Client: The target is a DUF2007 domain-containing protein from Pseudomonadota.

Target sequence: MRTVYEASNSIEAHILQGFLMQEGIATQVVGAYLQGGMGELPAQGFVRLLVGEDDYERARAAIARWEAASPLP

Starting minibinder sequence: MNNKNKKKLKKFLEKKAKILAKLLSEVNPEAAEELEEKYEEIMKAIDRGDDPEDALRRFFYYLRLIYRRIKKEQQ

This is the structural model for those sequences.
């Protein structure tokens, strides 16, 4: 599995995971769960989305569309 | 079959809506309420027979608009 995106917070990560899911791309969110069950470390300031190697190029293309659809004002 | 895919998508949507409503409520309770209202609308649409994949797209498109608004307000 490869890191395809480093989100700045858990909200962004979960939204993007949903977007990739509707594109048929399975992802794993890493880092965001640290607040929940462990109690040891909060998120390190980055939440990562991981995809399988075969999905990497597709996922990068989808993320580029996601970023383009949300232009900064 | 259609019903299995429908149930799988509804379960995924429910899980994401719950997580995101909790996270949003910490930074913008009004946005969390908007998310929950949209979630209910989308679930009703699926129950009416709308295509669950299209309903999912509408939900996450709307959620992206909420997120953009919140990010803009933080400037």
């Amino acid at each position: 599995m490869r890191t395809v995106y480093e989100a700045s917070n858990s909200i962004e990560a979960h939204i993007l995971q949903g977007f990739l899911m509707q594109e048929g791309i399975a992802t794993q969110v890493v880092g965001a769960y640290l607040q929940g069950g462990m109690g040891e470390l909060p998120a390190q300031g980055f939440v990562r989305l991981l995809v399988g190697e075969d999905d990497y190029e597709r996922a990068r293309a989808a993320i580029a569309r996601w970023e383009a659809a949300s232009p900064l004002p | 079959m259609n019903n299995k895919n429908k149930k799988k998508l509804k379960k995924f949507l429910e899980k994401k809506a719950k997580i995101l409503a909790k996270l949003l409520s910490e930074v913008n309770p009004e946005a969390a309420e908007e998310l929950e209202e949209k979630y209910e609308e989308i679930m009703k649409a699926i129950d009416r027979g709308d295509d669950p994949e299209d309903a999912l797209r509408r939900f996450f498109y709307y959620l992206r608009l909420i997120y953009r608004r919140i990010k803009k307000e933080q400037q």

Consultant: All structures here, and all verdicts on whether binding rises, falls or holds, are computed rather than measured.

Client: The first candidate makes the binder substitutions L56→Y and K72→R. How does it fare?

Consultant: Predicted binding is about the same, so the starting design remains the running best. Both positions lie in helix 3. L56 only grazes target Q22, whereas tyrosine rests against Q22 and G18 and hydrogen-bonds to the G18 backbone. Neither residue at 72 steadily touches the target. The added contacts bring no evident benefit.

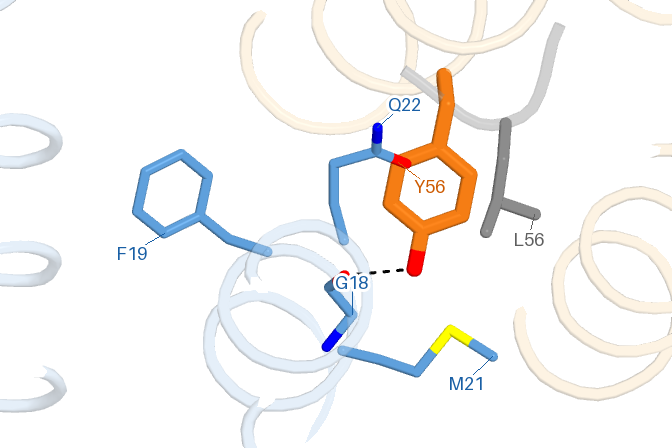
L56→Y near target G18, F19, M21 and Q22, with the old side chain gray, the new one orange and target residues blue. These views use one predicted model apiece and draw its polar contacts as dashes; the discussion ignores those that don't recur across predictions.

Client: What about L23→Q with F60→Y?

Consultant: That is a poorer predicted binder, and it is dropped. In the running best, L23 in helix 1 lies against target S10 and I11, and F60 in helix 3 covers target G18. The candidate cannot be placed reliably, so its contacts are unknown. Both substitutions add polar groups that may be costly to bury.

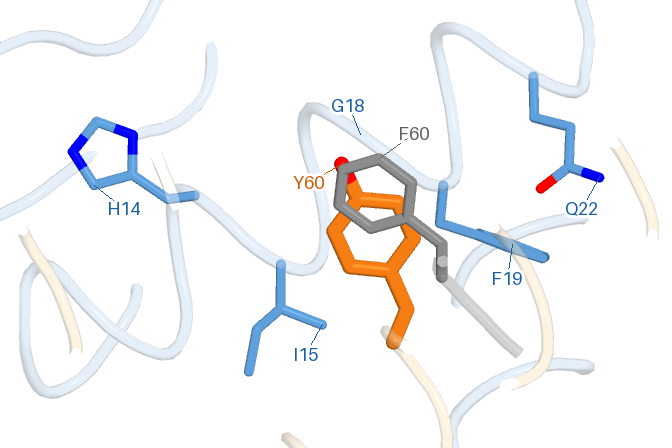
F60→Y beside target H14, I15, G18, F19 and Q22.

Client: And L63→M with L65→D?

Consultant: The pair is computed to be highly favorable and makes a new running best. In helix 3, methionine keeps leucine's contact with target I15. L65 has no steady partner, but aspartate meets target P71. The binder also shifts: its R57 forms a salt bridge with target E23, its F60 reaches target F19 and its L56 settles against target Q22, while its K16 loses packing against target Q17. The gain may come from this new seating, and neither substitution can be credited alone.

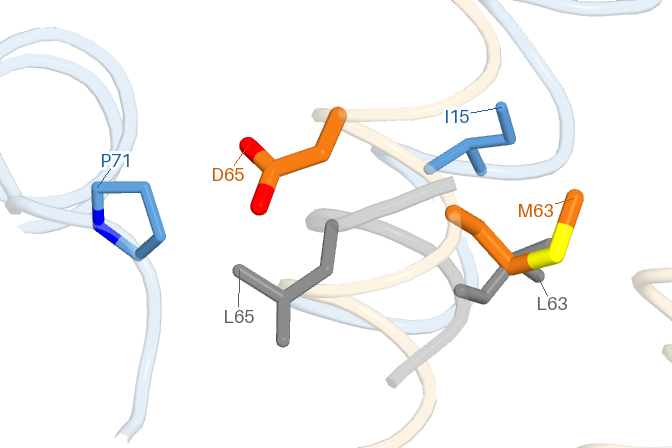
L63→M and L65→D with target I15 and P71.

Client: How do F12→H and R64→E compare with that?

Consultant: They give a far poorer predicted binder, and neither is kept. F12 in helix 1 covers target G18 and M21, while R64 in helix 3 lies along target W66 and A69 and hydrogen-bonds to their backbone. No dependable bound arrangement emerges for the candidate. Plausibly, histidine is too polar for its patch, or the trouble is that glutamate cannot donate hydrogen bonds to backbone carbonyls.

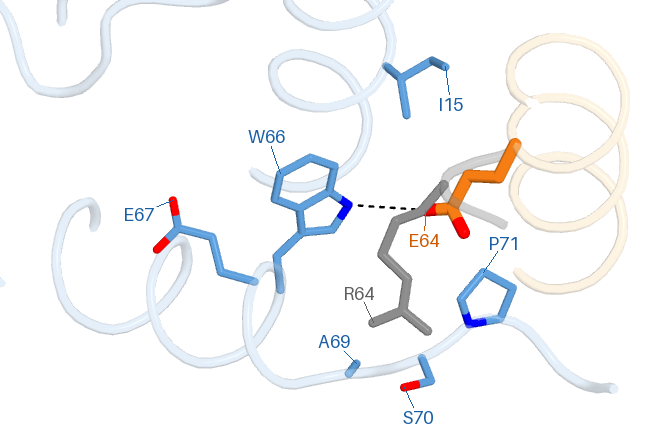
R64→E among target I15, W66, E67, A69, S70 and P71.

Client: What happens with R57→F and Y67→R?

Consultant: These helix 3 substitutions are computed to be strongly unfavorable, so the running best stands. Position 57 trades its salt bridge to target E23 for nonpolar contact with A69 and L72. Binder Y67 hydrogen-bonds to target N9 and spans I11, E12 and I15. Arginine instead forms salt bridges with target E12 and E67, bonds to Y5 and touches W66. Binder K16 also loses target H14. The new charge pairs apparently cannot repay what the rearrangement costs.

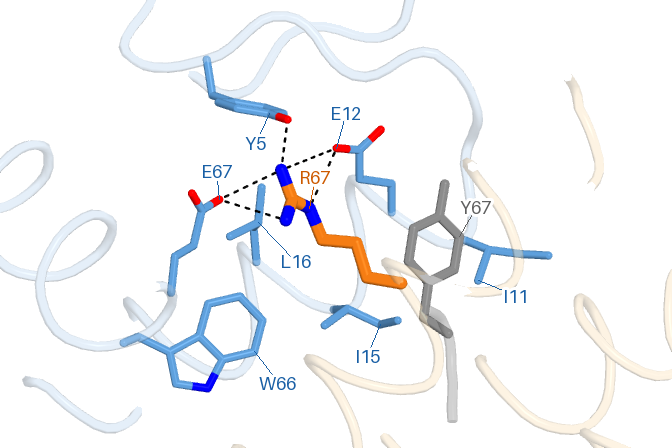
Y67→R with target Y5, I11, E12, I15, W66 and E67.

Client: What do K16→Y and L24→F do?

Consultant: They make a better predicted binder, which becomes the running best. Both are in helix 1. Tyrosine gives up lysine's contacts with target H14, keeps a hydrogen bond to Q17, and lies over Q17 and G18. Phenylalanine extends leucine's contact with target I11 to I15. Binder F12, L23 and Y62 gain target Q22, H14 and L72 respectively, while binder L20 loses target I11. Broad rings may cover this target helix better, especially where glycine leaves room, though their separate effects are unknown.

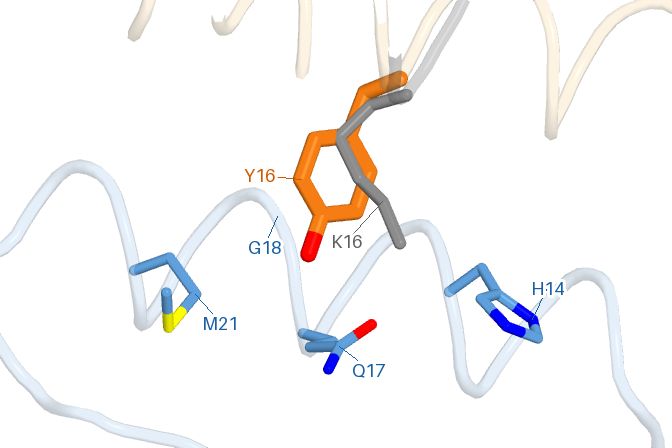
K16→Y beside target H14, Q17, G18 and M21.

Client: And Y62→I by itself?

Consultant: It is computed to be roughly neutral, and tyrosine stays. Either side chain at this helix 3 position touches target L72, suggesting that a nonpolar surface serves without a ring or hydroxyl.

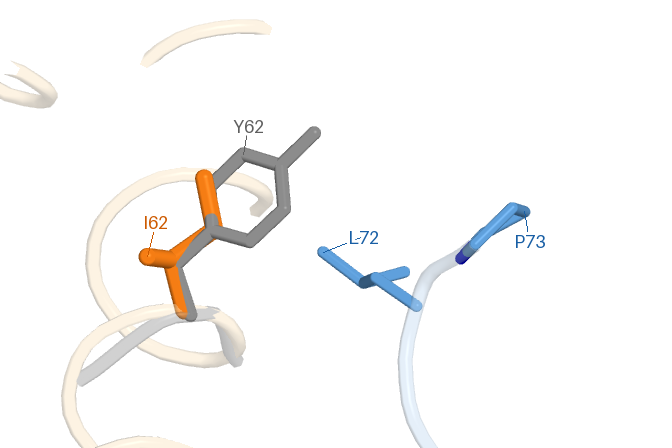
Y62→I near target L72 and P73.

Client: How does a candidate with L20→M and R57→Q do?

Consultant: It is a much poorer predicted binder and is set aside. Methionine in helix 1 meets target H14 and I15, as leucine does. Glutamine loses the salt bridge to target E23 and only brushes F19, Q22 and E23. Binder F12 also leaves target G18 and Q22, and binder F24 leaves target I15. The lost charge is a likely cause, but methionine may contribute.

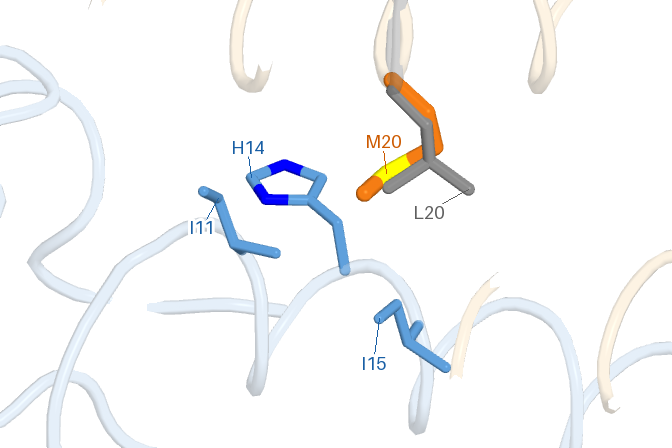
L20→M with target I11, H14 and I15.

Client: What about R64→T alone?

Consultant: The substitution is computed to be unfavorable, so arginine stays. It hydrogen-bonds to the backbone of target W66, A69 and S70, where a helix gives way to a loop. The shorter threonine reaches only W66. Binder R68 picks up a bond to that residue's backbone, but other contacts go, including binder R57's salt bridge. Arginine's reach and multiple donors seem to matter here.

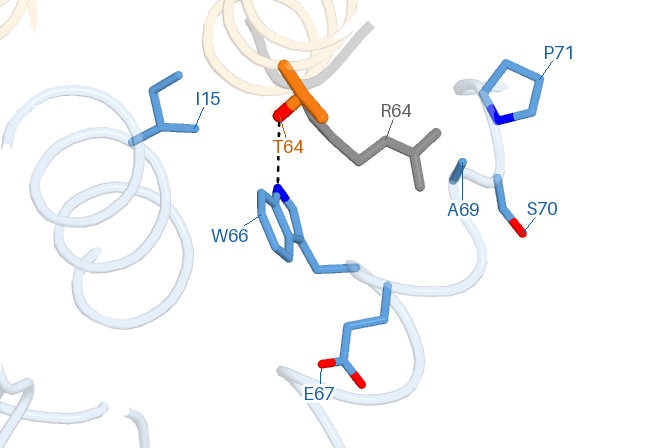
R64→T among target I15, W66, E67, A69, S70 and P71.

Client: What does L35→A do?

Consultant: It yields a better predicted binder and joins the running best. Position 35 is in helix 2, where neither leucine nor alanine has lasting contact with the target. Elsewhere, binder F24 loses target I15. The contacts do not explain the gain.

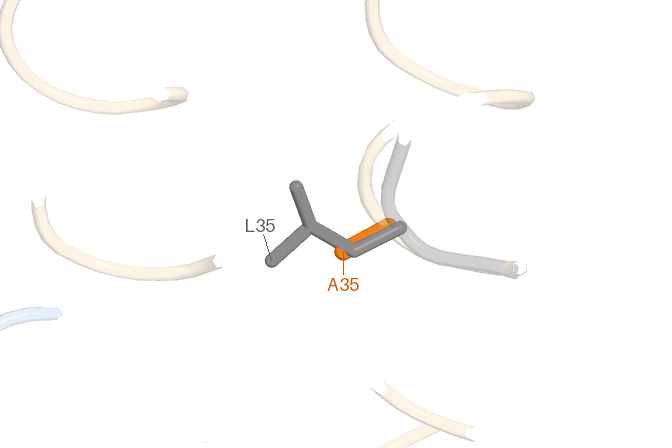
L35→A, with no target residue close enough to be drawn.

Client: And R64→K together with R68→M?

Consultant: This candidate is a poorer predicted binder, so both helix 3 arginines remain. Lysine bonds to the backbone of target W66, E67 and A69, but loses the S70 bond and the packing against A69. Methionine gives up binder R68's bond to the target E67 backbone and finds no steady partner. Binder Y62 also loses target L72. Lysine may be an incomplete stand-in, or the loss at 68 may be responsible.

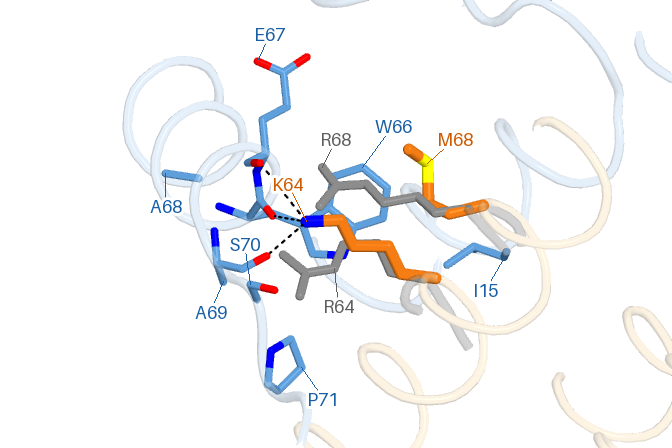
R64→K and R68→M near target I15 and the stretch from W66 to P71.

Client: How about R57→Y with D65→T?

Consultant: Together they are computed to be unfavorable and are not carried forward. Tyrosine lies against target F19, Q22 and E23, with hydrogen bonds to the latter two, but cannot form the salt bridge. Binder D65 touches target P71 and bonds to the L72 backbone, whereas threonine merely skims P71. Binder F60 and Y61 also lose target F19. Either missing charge could matter, despite tyrosine's wider contact.

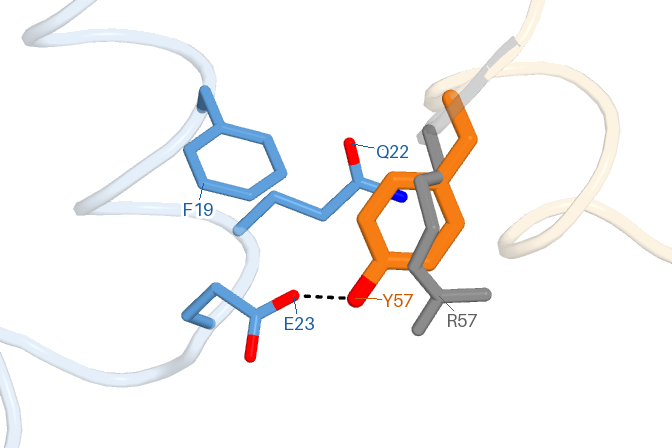
R57→Y beside target F19, Q22 and E23.

Client: What comes of L56→I and M63→Y?

Consultant: The result is a poorer predicted binder, leaving the running best unchanged. Isoleucine sits more firmly against target Q22 than leucine does, and tyrosine keeps methionine's contact with target I15, but binder L20 loses target H14. A rigid ring may fit less well beside I15, though the contacts give little explanation.

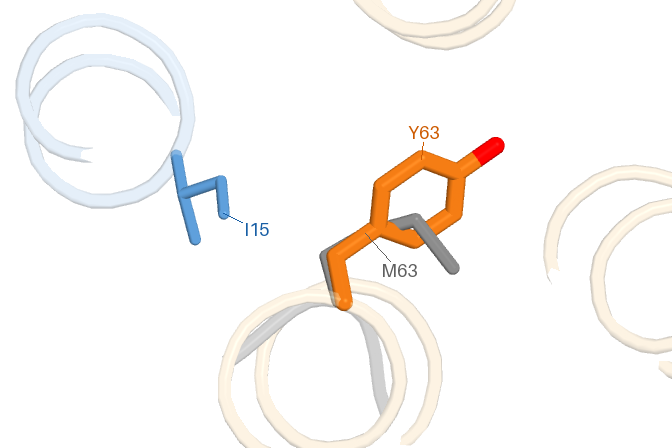
M63→Y next to target I15.

Client: And Y16→Q with Y67→L?

Consultant: That combination is computed to be unfavorable, and both tyrosines stay. Glutamine loses the hydrogen bond to target Q17 and makes only glancing contact with H14, Q17 and G18. Leucine retains target I11, E12 and I15 but loses N9, hydrogen bond included. Binder F12 also loses target Q22. Each tyrosine offers both a broad face and a polar tip, which may be why replacing them together is costly.

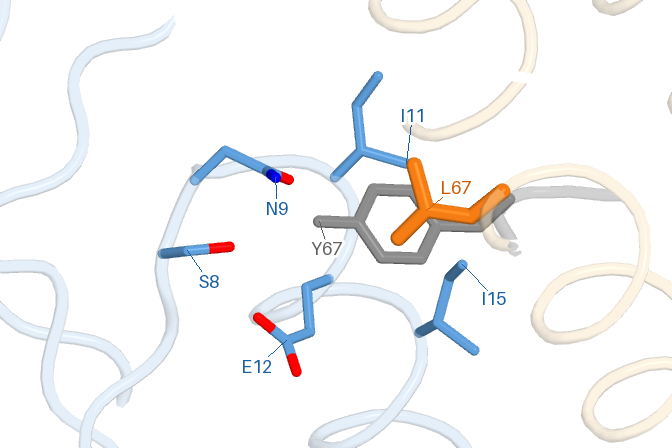
Y67→L with target S8, N9, I11, E12 and I15.

Client: What about K8→E and L56→A?

Consultant: Predicted binding is essentially unchanged, and the running best is retained. Position 8 in helix 1 has no steady target contact with either charge. Alanine at 56, like leucine, hardly meets target Q22. Taken with the earlier tyrosine, this suggests that 56 is a tolerant position.

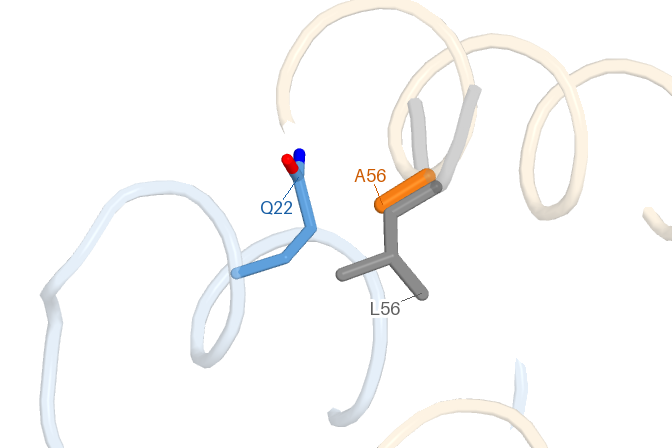
L56→A near target Q22.

Client: How does D65→N fare?

Consultant: It makes a poorer predicted binder, so aspartate stays. Asparagine loses the hydrogen bond to the target L72 backbone and only grazes P71 and L72. Binder F60 gains target W66, but binder Y62 loses target L72 and binder R68 loses its bond to target E67. Since the two side chains are similar in size, the carboxylate probably matters, perhaps as a stronger acceptor for a backbone NH.

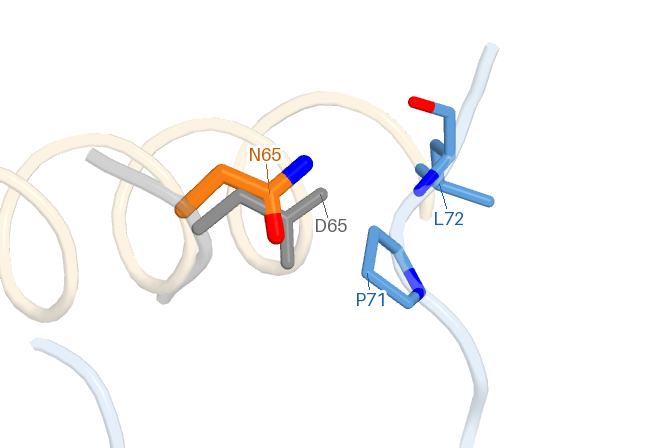
D65→N beside target P71 and L72.

Client: Which design is best overall?

Consultant: The one carrying K16→Y, L24→F, L35→A, L63→M and L65→D. It is a far better predicted binder than the start, and its interface is modelled with confidence.

Final sequence: MNNKNKKKLKKFLEKYAKILAKLFSEVNPEAAEEAEEKYEEIMKAIDRGDDPEDALRRFFYYMRDIYRRIKKEQQ

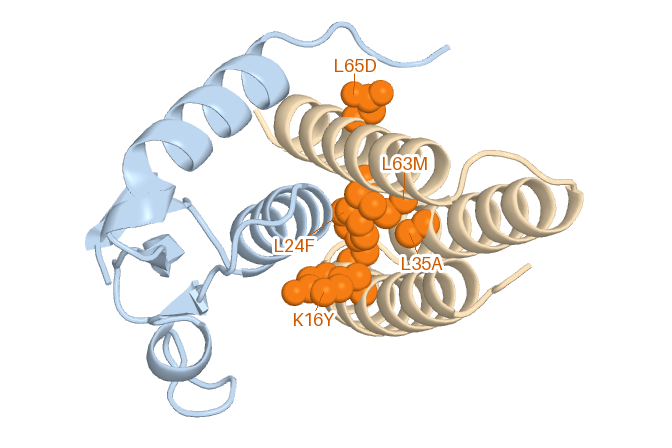
The whole final complex, with the target pale blue, the binder pale orange and side chains that differ from the start as orange spheres.

Client: So what does this target want from a binder?

Consultant: The predictions favor nonpolar and aromatic cover for the target helix running from S10 to E23. Binder F12, Y16 and F60 surround target G18, while binder I19, L20, L23, F24 and M63 cover the patch formed by target I11, H14 and I15. Tyrosines at binder 16 and 67 add hydrogen bonds to target Q17 and N9. Binder Y61 spans target F19, W66, A69 and L72, though no substitution tests it.

Around that core, they favor specific charged side chains: arginine at 57 for target E23, arginine at 64 and possibly 68 for the target backbone from W66 to S70, and aspartate at 65 for the target L72 backbone. The evidence is cleanest at 64 and 65, where single substitutions isolate the effect. Alanine is favored at binder 35 for unclear reasons, and binder 8, 56, 62 and 72 appear to tolerate the substitutions tried.

The predictions argue against a short, neutral side chain at 64 and against neutralizing 65. Less certainly, because those substitutions come in pairs, they also disfavor removing the charge at 57, replacing the tyrosines at 16 and 67, putting a ring at 63, or making the nonpolar contacts more polar.